User: One asparagine stands out at this site: it sits in a target loop and offers both its backbone and its side chain to an antibody's light chain. The target is the cyanophage baseplate Pam3 plug gp18 domain-containing protein from Secundilactobacillus, possibly just one domain of it.

Target sequence: MAQYDTIPCDPNQLPYEYTIIFDGKAYTLGFQYNEFSDQITVSISDDDGLIAREPLVLKQPIFQAVHYKDRLPLIELMPIDESGNEIEVNIDNLNLTVEIADTSTDLTDVGDDDG

Starting antibody Fv: VH: EVQLQESGPSLVKPSQTLSLTCSVTGDSNSGGRRSWIRKFPGNKLEYMGYISLSGATIYHPSLKSRISITRDTSKNQHYLQLSSVTTEDTATYYCANKDLYYWGEGTLVTVSA VL: DIVLTQSPATLSVTPGDSVSLSCRASQSVRNRLHWYQQKSHESPRLLIKYTSESVSGIPSRFSGSGSGTDFTLSINSVETEDFGMYFCQQSIGAIYTFGGGTKLEIK

A model of the two together, with the target as the first chain:
């Protein structure tokens, strides 16, 4: 399995937010629980306000929509499951078996192009 | 083996900026996050923040207006700047690798007039 | 901030005794709780990660247990080199926090 640096989220404190700086620019990452859909959503904001809000879905990169690209950082974030047994992101598995990976930081695949 | 070493002035006057460098040697270009931690008199440890390989930073909220963590991957170094220091910033400052497995030796920084 | 409360503040023992050090979190940290040792004039040293996982190079007399909010570091048959400070640390939040420490000293 690839090894990545991860982005923190404390599922015991939703809604939960913190300031993170990408490429010299400060953003607010926020995490919320939607009781109607039983989903955790993540938002990213800058000084001009909310840029995007998306559900956390296993193996689905977030904040990749092309129409936001002038305001979004150039990062690859994606929820992944290290156990291999999870089917979704939820309040019980986030920051335990499921983590939000910065997939640009694959610490095990540098220099290995073959599968 | 991985070794981390802090460097910088040991005495800083109030209202000045504290600047420290962490130099990393050995086979540790793991690409992970690089952290700064400080230990106050009385054995209180405070995690100050980190910088990731991609340059993302997260800071302790109490320090957010005064702290800057940067890195230079070509030199395998990362840096701490803490502005507007007071005597309450007197502490031993440590740098660490990701997940705090490897720590530097620590450098005592005293803030006094 | 997640507050980690360590007890006792000081523990005086004779080499050969077995001891347990307590760390209690103000809210669940799941298994994201780690233990460090710091001897005089040294940097902190990781002993146990993720509650109970062993760390390479650490003597087997050190073990960890617990979950959620209550955690224990156990040292079976304390040796003279074990005297010093012990800290717990959580990594579930965006900003890590440490406990206030337990000083293990010779009786």
């Amino acid at each position: 399995m690839a090894q990545y640096d991860t982005i923190p989220c404390d599922p015991n404190q939703l809604p939960y937010e913190y300031t993170i700086i990408f490429d010299g620019k400060a953003y607010t990452l926020g995490f919320q629980y939607n009781e109607f859909s039983d989903q955790i959503t993540v938002s990213i904001s800058d000084d001009d306000g909310l840029i995007a809000r998306e559900p956390l879905v296993l193996k689905q990169p977030i904040f990749q929509a092309v129409h936001y690209k002038d305001r979004l950082p150039l990062i690859e974030l994606m929820p992944i499951d290290e156990s291999g047994n999870e089917i979704e992101v939820n309040i019980d598995n986030l920051n335990l078996t499921v983590e939000i990976a910065d997939t640009s930081t694959d610490l095990t695949d540098v220099g290995d192009d073959d599968g | 083996e991985v070794q981390l070493q802090e460097s910088g002035p040991s005495l800083v006057k109030p209202s000045q900026t504290l600047s420290l460098t962490c130099s990393v040697t050995g086979d540790s270009n793991s690409g992970g996050r690089r952290s700064w931690i400080r230990k106050f008199p009385g054995n209180k440890l405070e995690y100050m923040g980190y910088i990731s390989l991609s340059g993302a930073t997260i800071y302790h909220p109490s320090l957010k207006s005064r702290i800057s963590i940067t890195r230079d991957t070509s030199k395998n170094q990362h840096y701490l700047q803490l502005s507007s220091v007071t005597t309450e910033d007197t502490a031993t400052y440590y740098c660490a690798n990701k997940d705090l497995y490897y720590w530097g030796e620590g450098t005592l920084v005293t803030v006094s007039a | 901030d997640i507050v980690l409360t360590q007890s006792p503040a000081t523990l005086s023992v004779t080499p050969g005794d077995s001891v347990s050090l307590s760390c209690r979190a103000s809210q669940s940290v799941r298994n994201r709780l780690h233990w460090y040792q710091q001897k005089s004039h040294e940097s902190p040293r990781l002993l146990i990660k993720y509650t109970s996982e062993s760390v390479s190079g650490i003597p087997s007399r050190f073990s960890g247990s617990g979950s959620g909010t209550d955690f224990t570091l156990s040292i079976n048959s304390v040796e003279t080199e074990d005297f010093g400070m012990y800290f717990c640390q959580q990594s579930i939040g965006a900003i890590y926090t440490f406990g206030g420490g337990t000083k293990l000293e010779i009786k």

How does this Fv sit on the target?

Expert: All the structures and binding changes here are computed from modelled interfaces, and none is measured. Numbering runs sequentially along each chain. That asparagine, target Asn95, hydrogen-bonds with light Arg32 and the backbone of light Ile92. Nearby, heavy CDR-H2 lies along the target strand that carries Tyr18, Ile20, Ile21 and Phe22.

User: What does light Gln27Asn, in CDR-L1, do?

Expert: It comes out ahead in the prediction and becomes the running best. Glutamine hydrogen-bonds to target Asp10 and Gln13, whereas the shorter asparagine only grazes Asn12 and Gln13. Losing hydrogen bonds would usually hurt, so the contacts don't explain the gain.

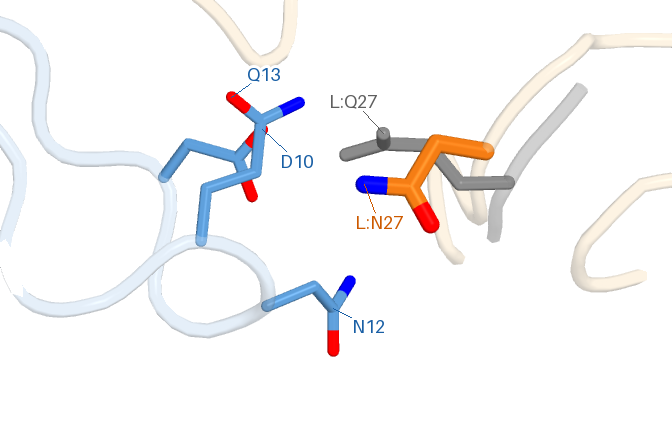
Light Gln27Asn beside target Asp10, Asn12 and Gln13, with the old side chain gray, the new one orange and target residues blue. Only one of the repeated predictions is pictured each time, with dashes for its possible hydrogen bonds; the text follows the consensus of the predictions, so the two can differ.

User: What about heavy Ile58His together with heavy Tyr101Phe?

Expert: The pair is predicted to impair binding severely, and it is dropped. Ile58, in CDR-H2, rests against target Pro8, Tyr18 and Ile20, while Tyr101, in CDR-H3, has no lasting contact. The mutant cannot be placed reliably on the target. A polar histidine may suit that hydrophobic patch poorly, but the two edits aren't separated.

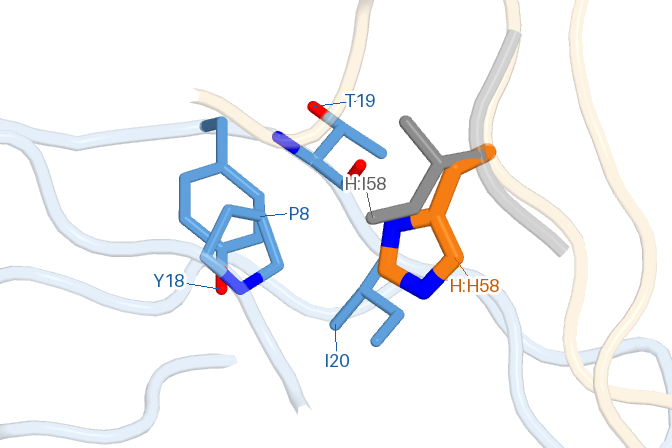
Heavy Ile58His, laid onto the earlier design's pose, with target Pro8, Tyr18 and Ile20.

User: And heavy Ser54Lys, in CDR-H2?

Expert: This mutant falls behind the running best in the prediction, so serine stays. Serine hydrogen-bonds to target Asp102. Lysine forms no salt bridge with that acid and lies against Thr105 instead, so it may be bringing an unpaired charge to the interface.

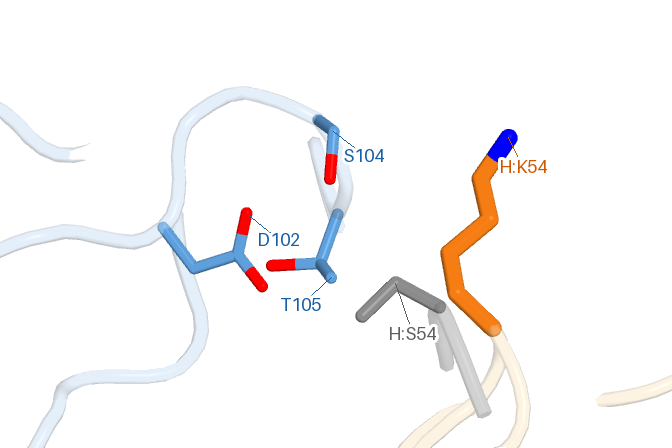
Heavy Ser54Lys with target Asp102 and Thr105.

User: How does heavy Ser52Met fare, in the same loop?

Expert: It is predicted to improve binding and joins the running best. Serine hardly reaches target Asp5, but methionine settles against Asp5, Ile7 and Asp102. Heavy Arg33 gains a backbone hydrogen bond to Asp5, though heavy Ala56 loses touch with Phe22. The longer, nonpolar side chain probably fills space that serine leaves empty.

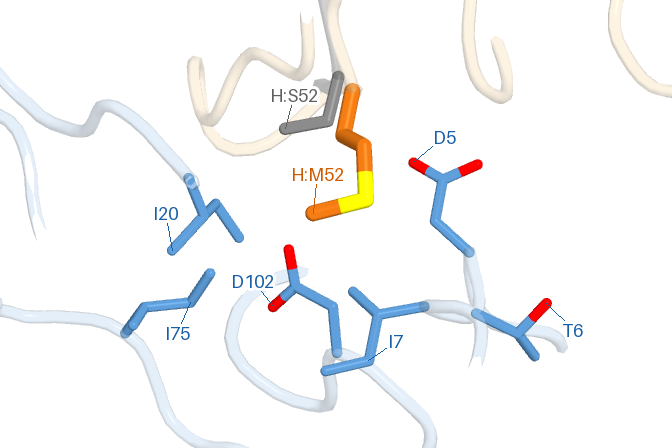
Heavy Ser52Met with target Asp5, Ile7 and Asp102.

User: What happens with heavy Arg34Thr, in CDR-H1?

Expert: The prediction puts it ahead, and it is carried forward. Neither side chain holds on to the target, but the pose shifts. Heavy Arg33 trades its backbone bond to target Asp5 for a salt bridge, heavy Leu53 meets Asp5, and heavy Ala56 regains Phe22. Light Arg30 lets go of the backbone of target Asp92. The benefit seems indirect, perhaps arising from how the loop is seated.

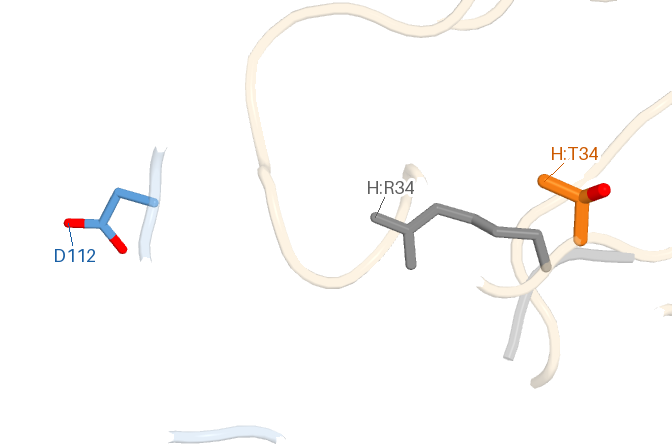
Heavy Arg34Thr with target Asp112.

User: Over in CDR-L3, what does light Ile92Lys do?

Expert: It comes out far behind in the prediction and is discarded. Isoleucine leans on target Asp10 and makes a backbone hydrogen bond to Asn95. Lysine keeps both, and adds a salt bridge with Asp10, a hydrogen bond to Asn12 and more contact with Asn95. These gains don't explain the loss, though the spot may need a more compact side chain.

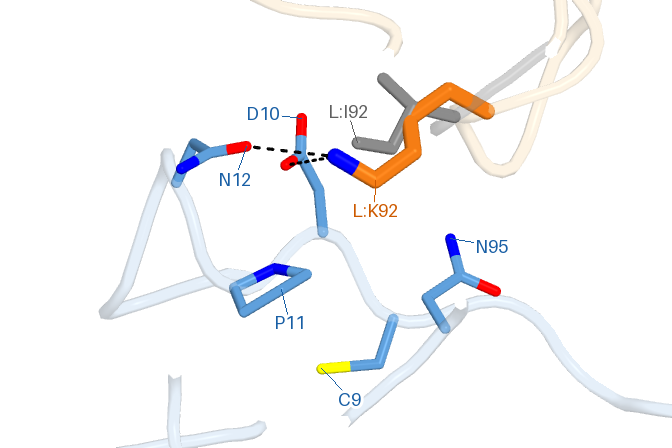
Light Ile92Lys with target Asp10, Asn12 and Asn95.

User: What about heavy Tyr50Arg with light Asn27Asp?

Expert: Together they are predicted to impair binding, so neither is kept. Heavy position 50, in CDR-H2, just brushes target Pro8 either way. Light Asp27 hydrogen-bonds to target Gln13, which asparagine simply rests against. Heavy Arg33 gains a salt bridge with Asp112, and heavy Leu53 loses Asp5. The setback can't be assigned to either edit.

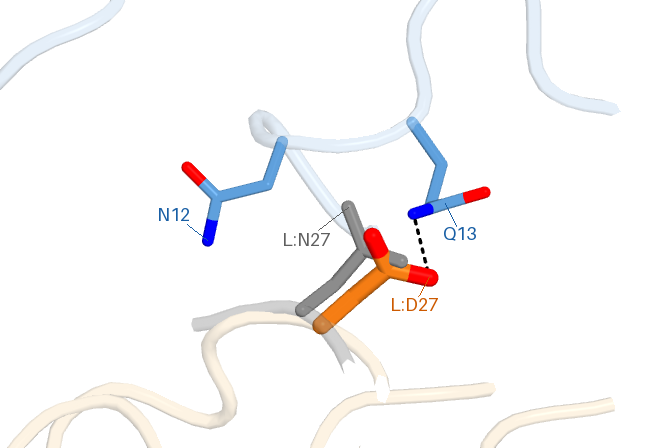
Light Asn27Asp with target Asn12 and Gln13.

User: And heavy Gly32Asp, in CDR-H1?

Expert: It comes out about level in the prediction, and glycine stays. Neither residue keeps contact with the target, so the added charge apparently has little to act on.

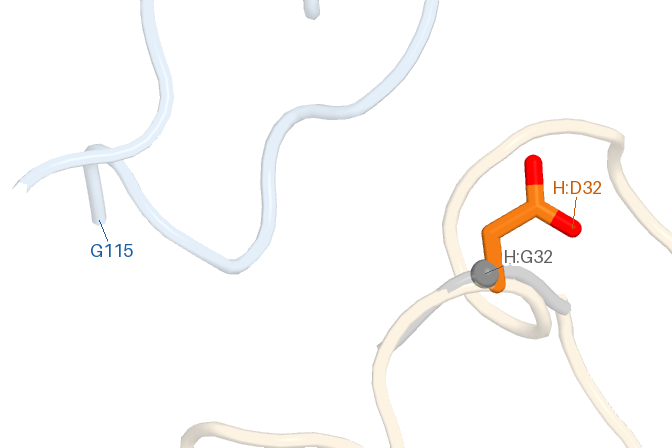
Heavy Gly32Asp with target Gly115.

User: How do heavy Ala56Leu and heavy Ile58Val do as a pair?

Expert: Predicted binding hardly changes, and the running best stands. Alanine touches target Ile20 and Phe22, while leucine reaches Ile7, Ile20 and Ile75. The smaller valine keeps Tyr18 but gives up Pro8 and Ile20. Light Arg32 also loses its bond to the Asn95 side chain and gains one to the Leu96 backbone. Gains and losses may cancel.

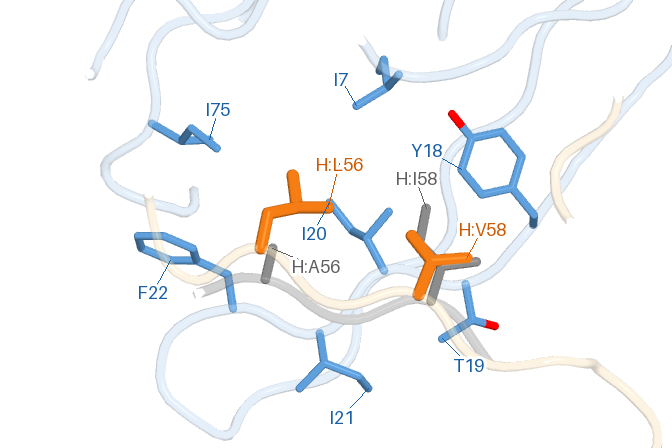
Heavy Ala56Leu and Ile58Val with target Ile7, Tyr18, Ile20, Phe22 and Ile75.

User: What does light Ser28Gln do, in CDR-L1?

Expert: The prediction is essentially a tie, so the edit isn't adopted. Glutamine lies against target Asn12, which serine only skims, but that extra contact seems to count for little.

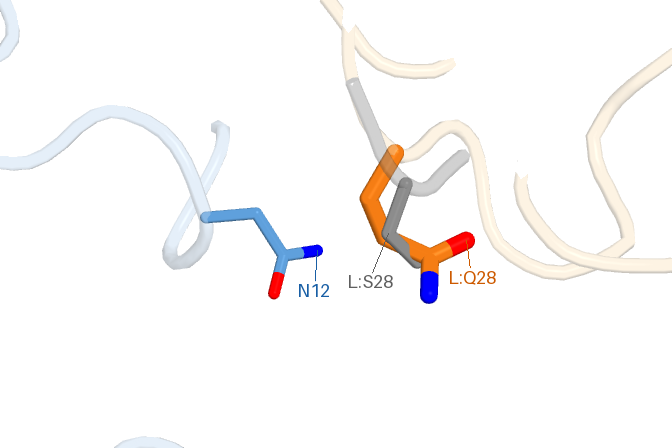
Light Ser28Gln with target Asn12.

User: And light Ile92Phe?

Expert: It is predicted to impair binding sharply, and isoleucine remains. The ring keeps target Asp10 and the backbone bond to Asn95, and spreads over Pro11 and Asn95. However, light Arg32 loses its bond to the Asn95 side chain, and light Arg30 its bond to the Leu94 backbone. The heavy and light edits in the earlier 56 and 58 pair broke these same bonds without a predicted cost, so they can't be the whole story. Since lysine also fares badly here, excess size is a plausible cause.

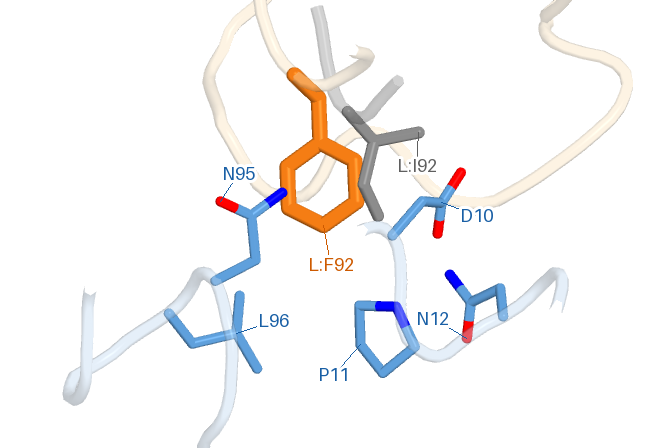
Light Ile92Phe with target Asp10, Pro11 and Asn95.

User: What happens with light Asn27Gln, which restores the starting residue?

Expert: It comes out behind in the prediction, so asparagine is retained. Both amides rest against target Gln13, and the contacts don't distinguish them. Still, the preference for the shorter one now appears in two backgrounds.

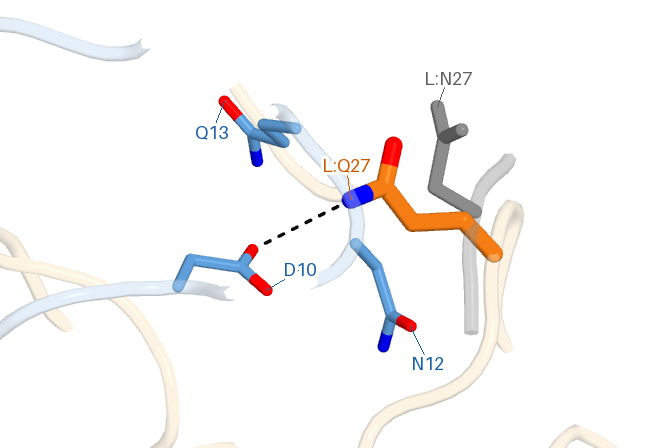
Light Asn27Gln with target Asp10, Asn12 and Gln13.

User: How about heavy Thr57Ser, in CDR-H2?

Expert: The edit is predicted to impair binding and is left out. The backbone-to-backbone hydrogen bond with target Ile21 survives, but light Arg32 loses its salt bridge with Glu99 and light Ala94 its backbone bond to Tyr16. Threonine's branch favors an extended backbone, which may help align the whole Fv.

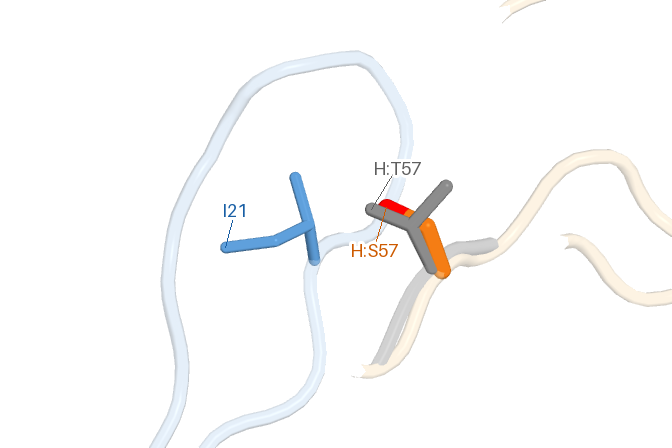
Heavy Thr57Ser with target Ile21.

User: And heavy Ile58Leu?

Expert: In the prediction it lands behind the running best, which keeps isoleucine. Leucine touches the same target Pro8, Tyr18 and Ile20, and light Arg30 even recovers its bond to the Asp92 backbone. The contacts give no reason for the drop, though branching close to the backbone, as in isoleucine and valine, may fit better.

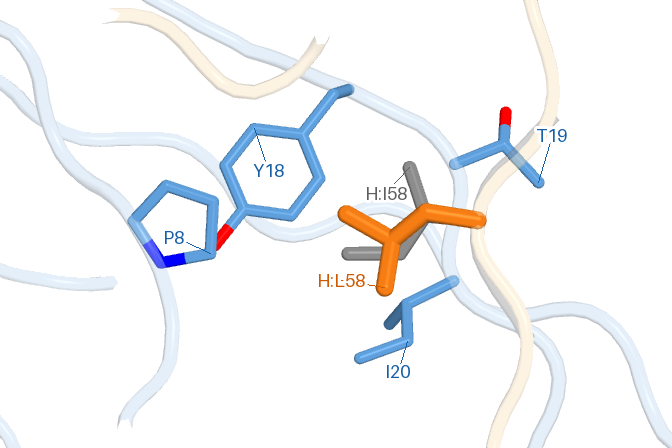
Heavy Ile58Leu with target Pro8, Tyr18 and Ile20.

User: What does light Gly93Arg do, in CDR-L3?

Expert: It comes out a long way behind in the prediction and is set aside. Glycine sits lightly by target Pro8, Asp10 and Tyr16. Arginine presses against Asp10 and Tyr16, forms a salt bridge with Asp10 and hydrogen-bonds to Gln13. Meanwhile, heavy Ile58 loses Pro8, heavy Leu53 loses Asp5, and light Arg32 loses its bond to the Asn95 side chain. The bulk may wedge the surfaces apart, or the loop may need glycine's flexibility.

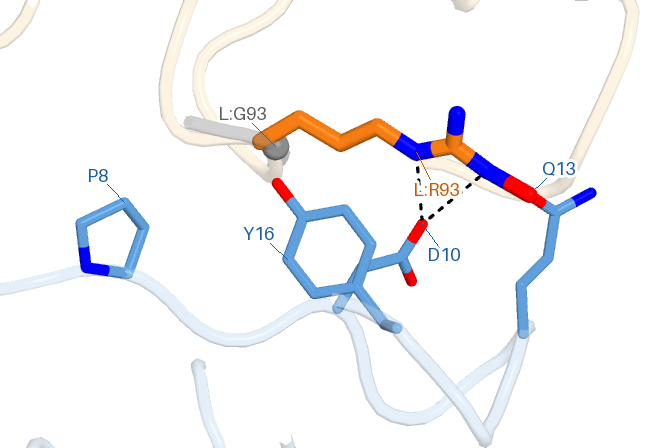
Light Gly93Arg with target Pro8, Asp10, Gln13 and Tyr16.

User: What about heavy Asn29Asp with heavy Gly31Asp, both in CDR-H1?

Expert: Predicted binding is about unchanged, and neither is taken up. Heavy position 29 goes from grazing target Leu107 and Asp114 to grazing Val110, while heavy position 31 begins to brush Leu107. Such glancing contacts probably matter little.

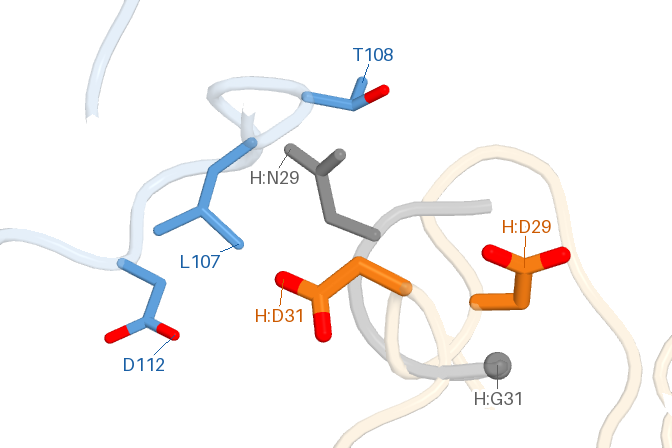
Heavy Asn29Asp and Gly31Asp, with the old binder laid onto the new pose, beside target Leu107, Thr108 and Asp112.

User: How do heavy Ser54Met and light Ser28Tyr fare together?

Expert: They are predicted to improve binding, and both enter the running best. Heavy Ser54 by now only skims target Asp5, Asp102 and Thr105, whereas methionine nestles against Phe22 and Ile75. Light Tyr28 covers Asn12 more fully than serine does. Heavy Asn29 also gains a backbone pairing with Val110 and heavy Arg33 a salt bridge with Asp112, while heavy Met52 loses Asp5. Methionine plausibly suits the hydrophobic patch, but neither edit can claim the credit alone.

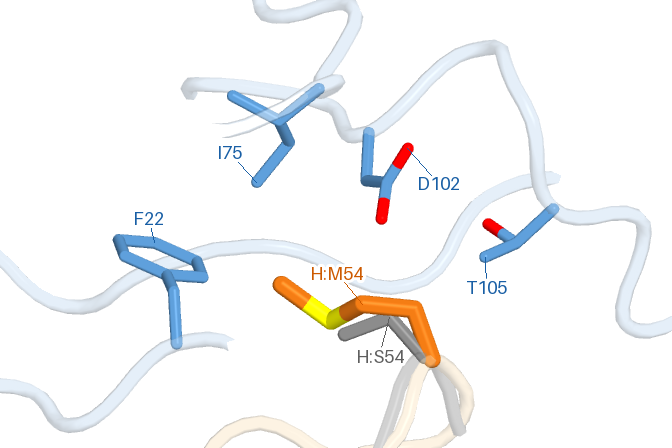
Heavy Ser54Met with target Phe22, Ile75, Asp102 and Thr105.

User: And heavy Tyr102Leu with light Asn27Asp?

Expert: This mutant comes out roughly even in the prediction, so the running best is unchanged. Heavy position 102, in CDR-H3, has no persistent contact either way, and light Asp27 rests against target Gln13 as asparagine does. Heavy Asn29 loses its backbone bond to Val110, heavy Met54 loses Ile75, and light Ile2 loses Gln13, with little net effect.

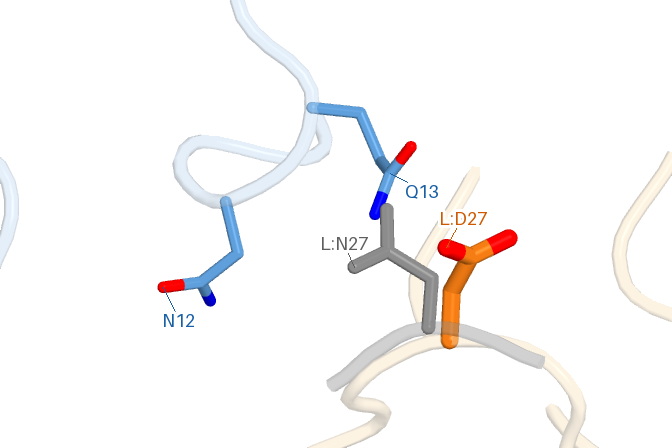
Light Asn27Asp with target Asn12 and Gln13.

User: Which design is best overall?

Expert: The one carrying heavy Arg34Thr, Ser52Met and Ser54Met with light Gln27Asn and Ser28Tyr. It comes out far ahead of the start in the prediction, and its interface is modelled with confidence.

Its sequences: VH: EVQLQESGPSLVKPSQTLSLTCSVTGDSNSGGRTSWIRKFPGNKLEYMGYIMLMGATIYHPSLKSRISITRDTSKNQHYLQLSSVTTEDTATYYCANKDLYYWGEGTLVTVSA VL: DIVLTQSPATLSVTPGDSVSLSCRASNYVRNRLHWYQQKSHESPRLLIKYTSESVSGIPSRFSGSGSGTDFTLSINSVETEDFGMYFCQQSIGAIYTFGGGTKLEIK

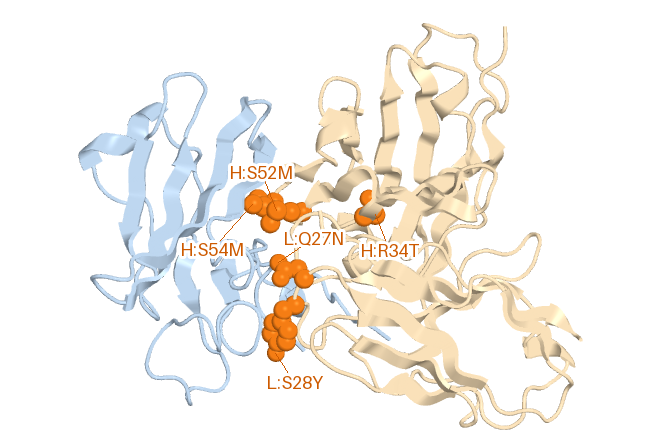
The whole final complex, with the target pale blue, the binder pale orange and the side chains that differ from the start as orange spheres.

User: What does this target want from a binder?

Expert: The predictions favor a largely hydrophobic heavy CDR-H2. Met52 meets target Ile7, Met54 meets Phe22 and Ile75, Ala56 meets Ile20 and Phe22, and Ile58 covers Pro8, Tyr18 and Ile20. Heavy Thr57 pairs its backbone with target Ile21, and the smaller threonine is preferred over arginine at heavy position 34.

Around that patch, they favor arginines with polar partners. Heavy Arg33 bridges to target Asp5 and Asp112, light Arg30 bonds to the loop backbone from Ile91 to Asn95, and light Arg32 holds Asn95 and Glu99. Light Asn27 and Tyr28 lie against target Gln13 and Asn12, while CDR-L3 does best with its compact Ile92, Gly93 and Ala94.

The predictions argue against long or bulky side chains at light positions 92 and 93, even when they form a salt bridge with target Asp10. They also disfavor lysine at heavy position 54, and even conservative swaps such as heavy Thr57Ser and Ile58Leu. At this site, fit appears to matter more than added contacts.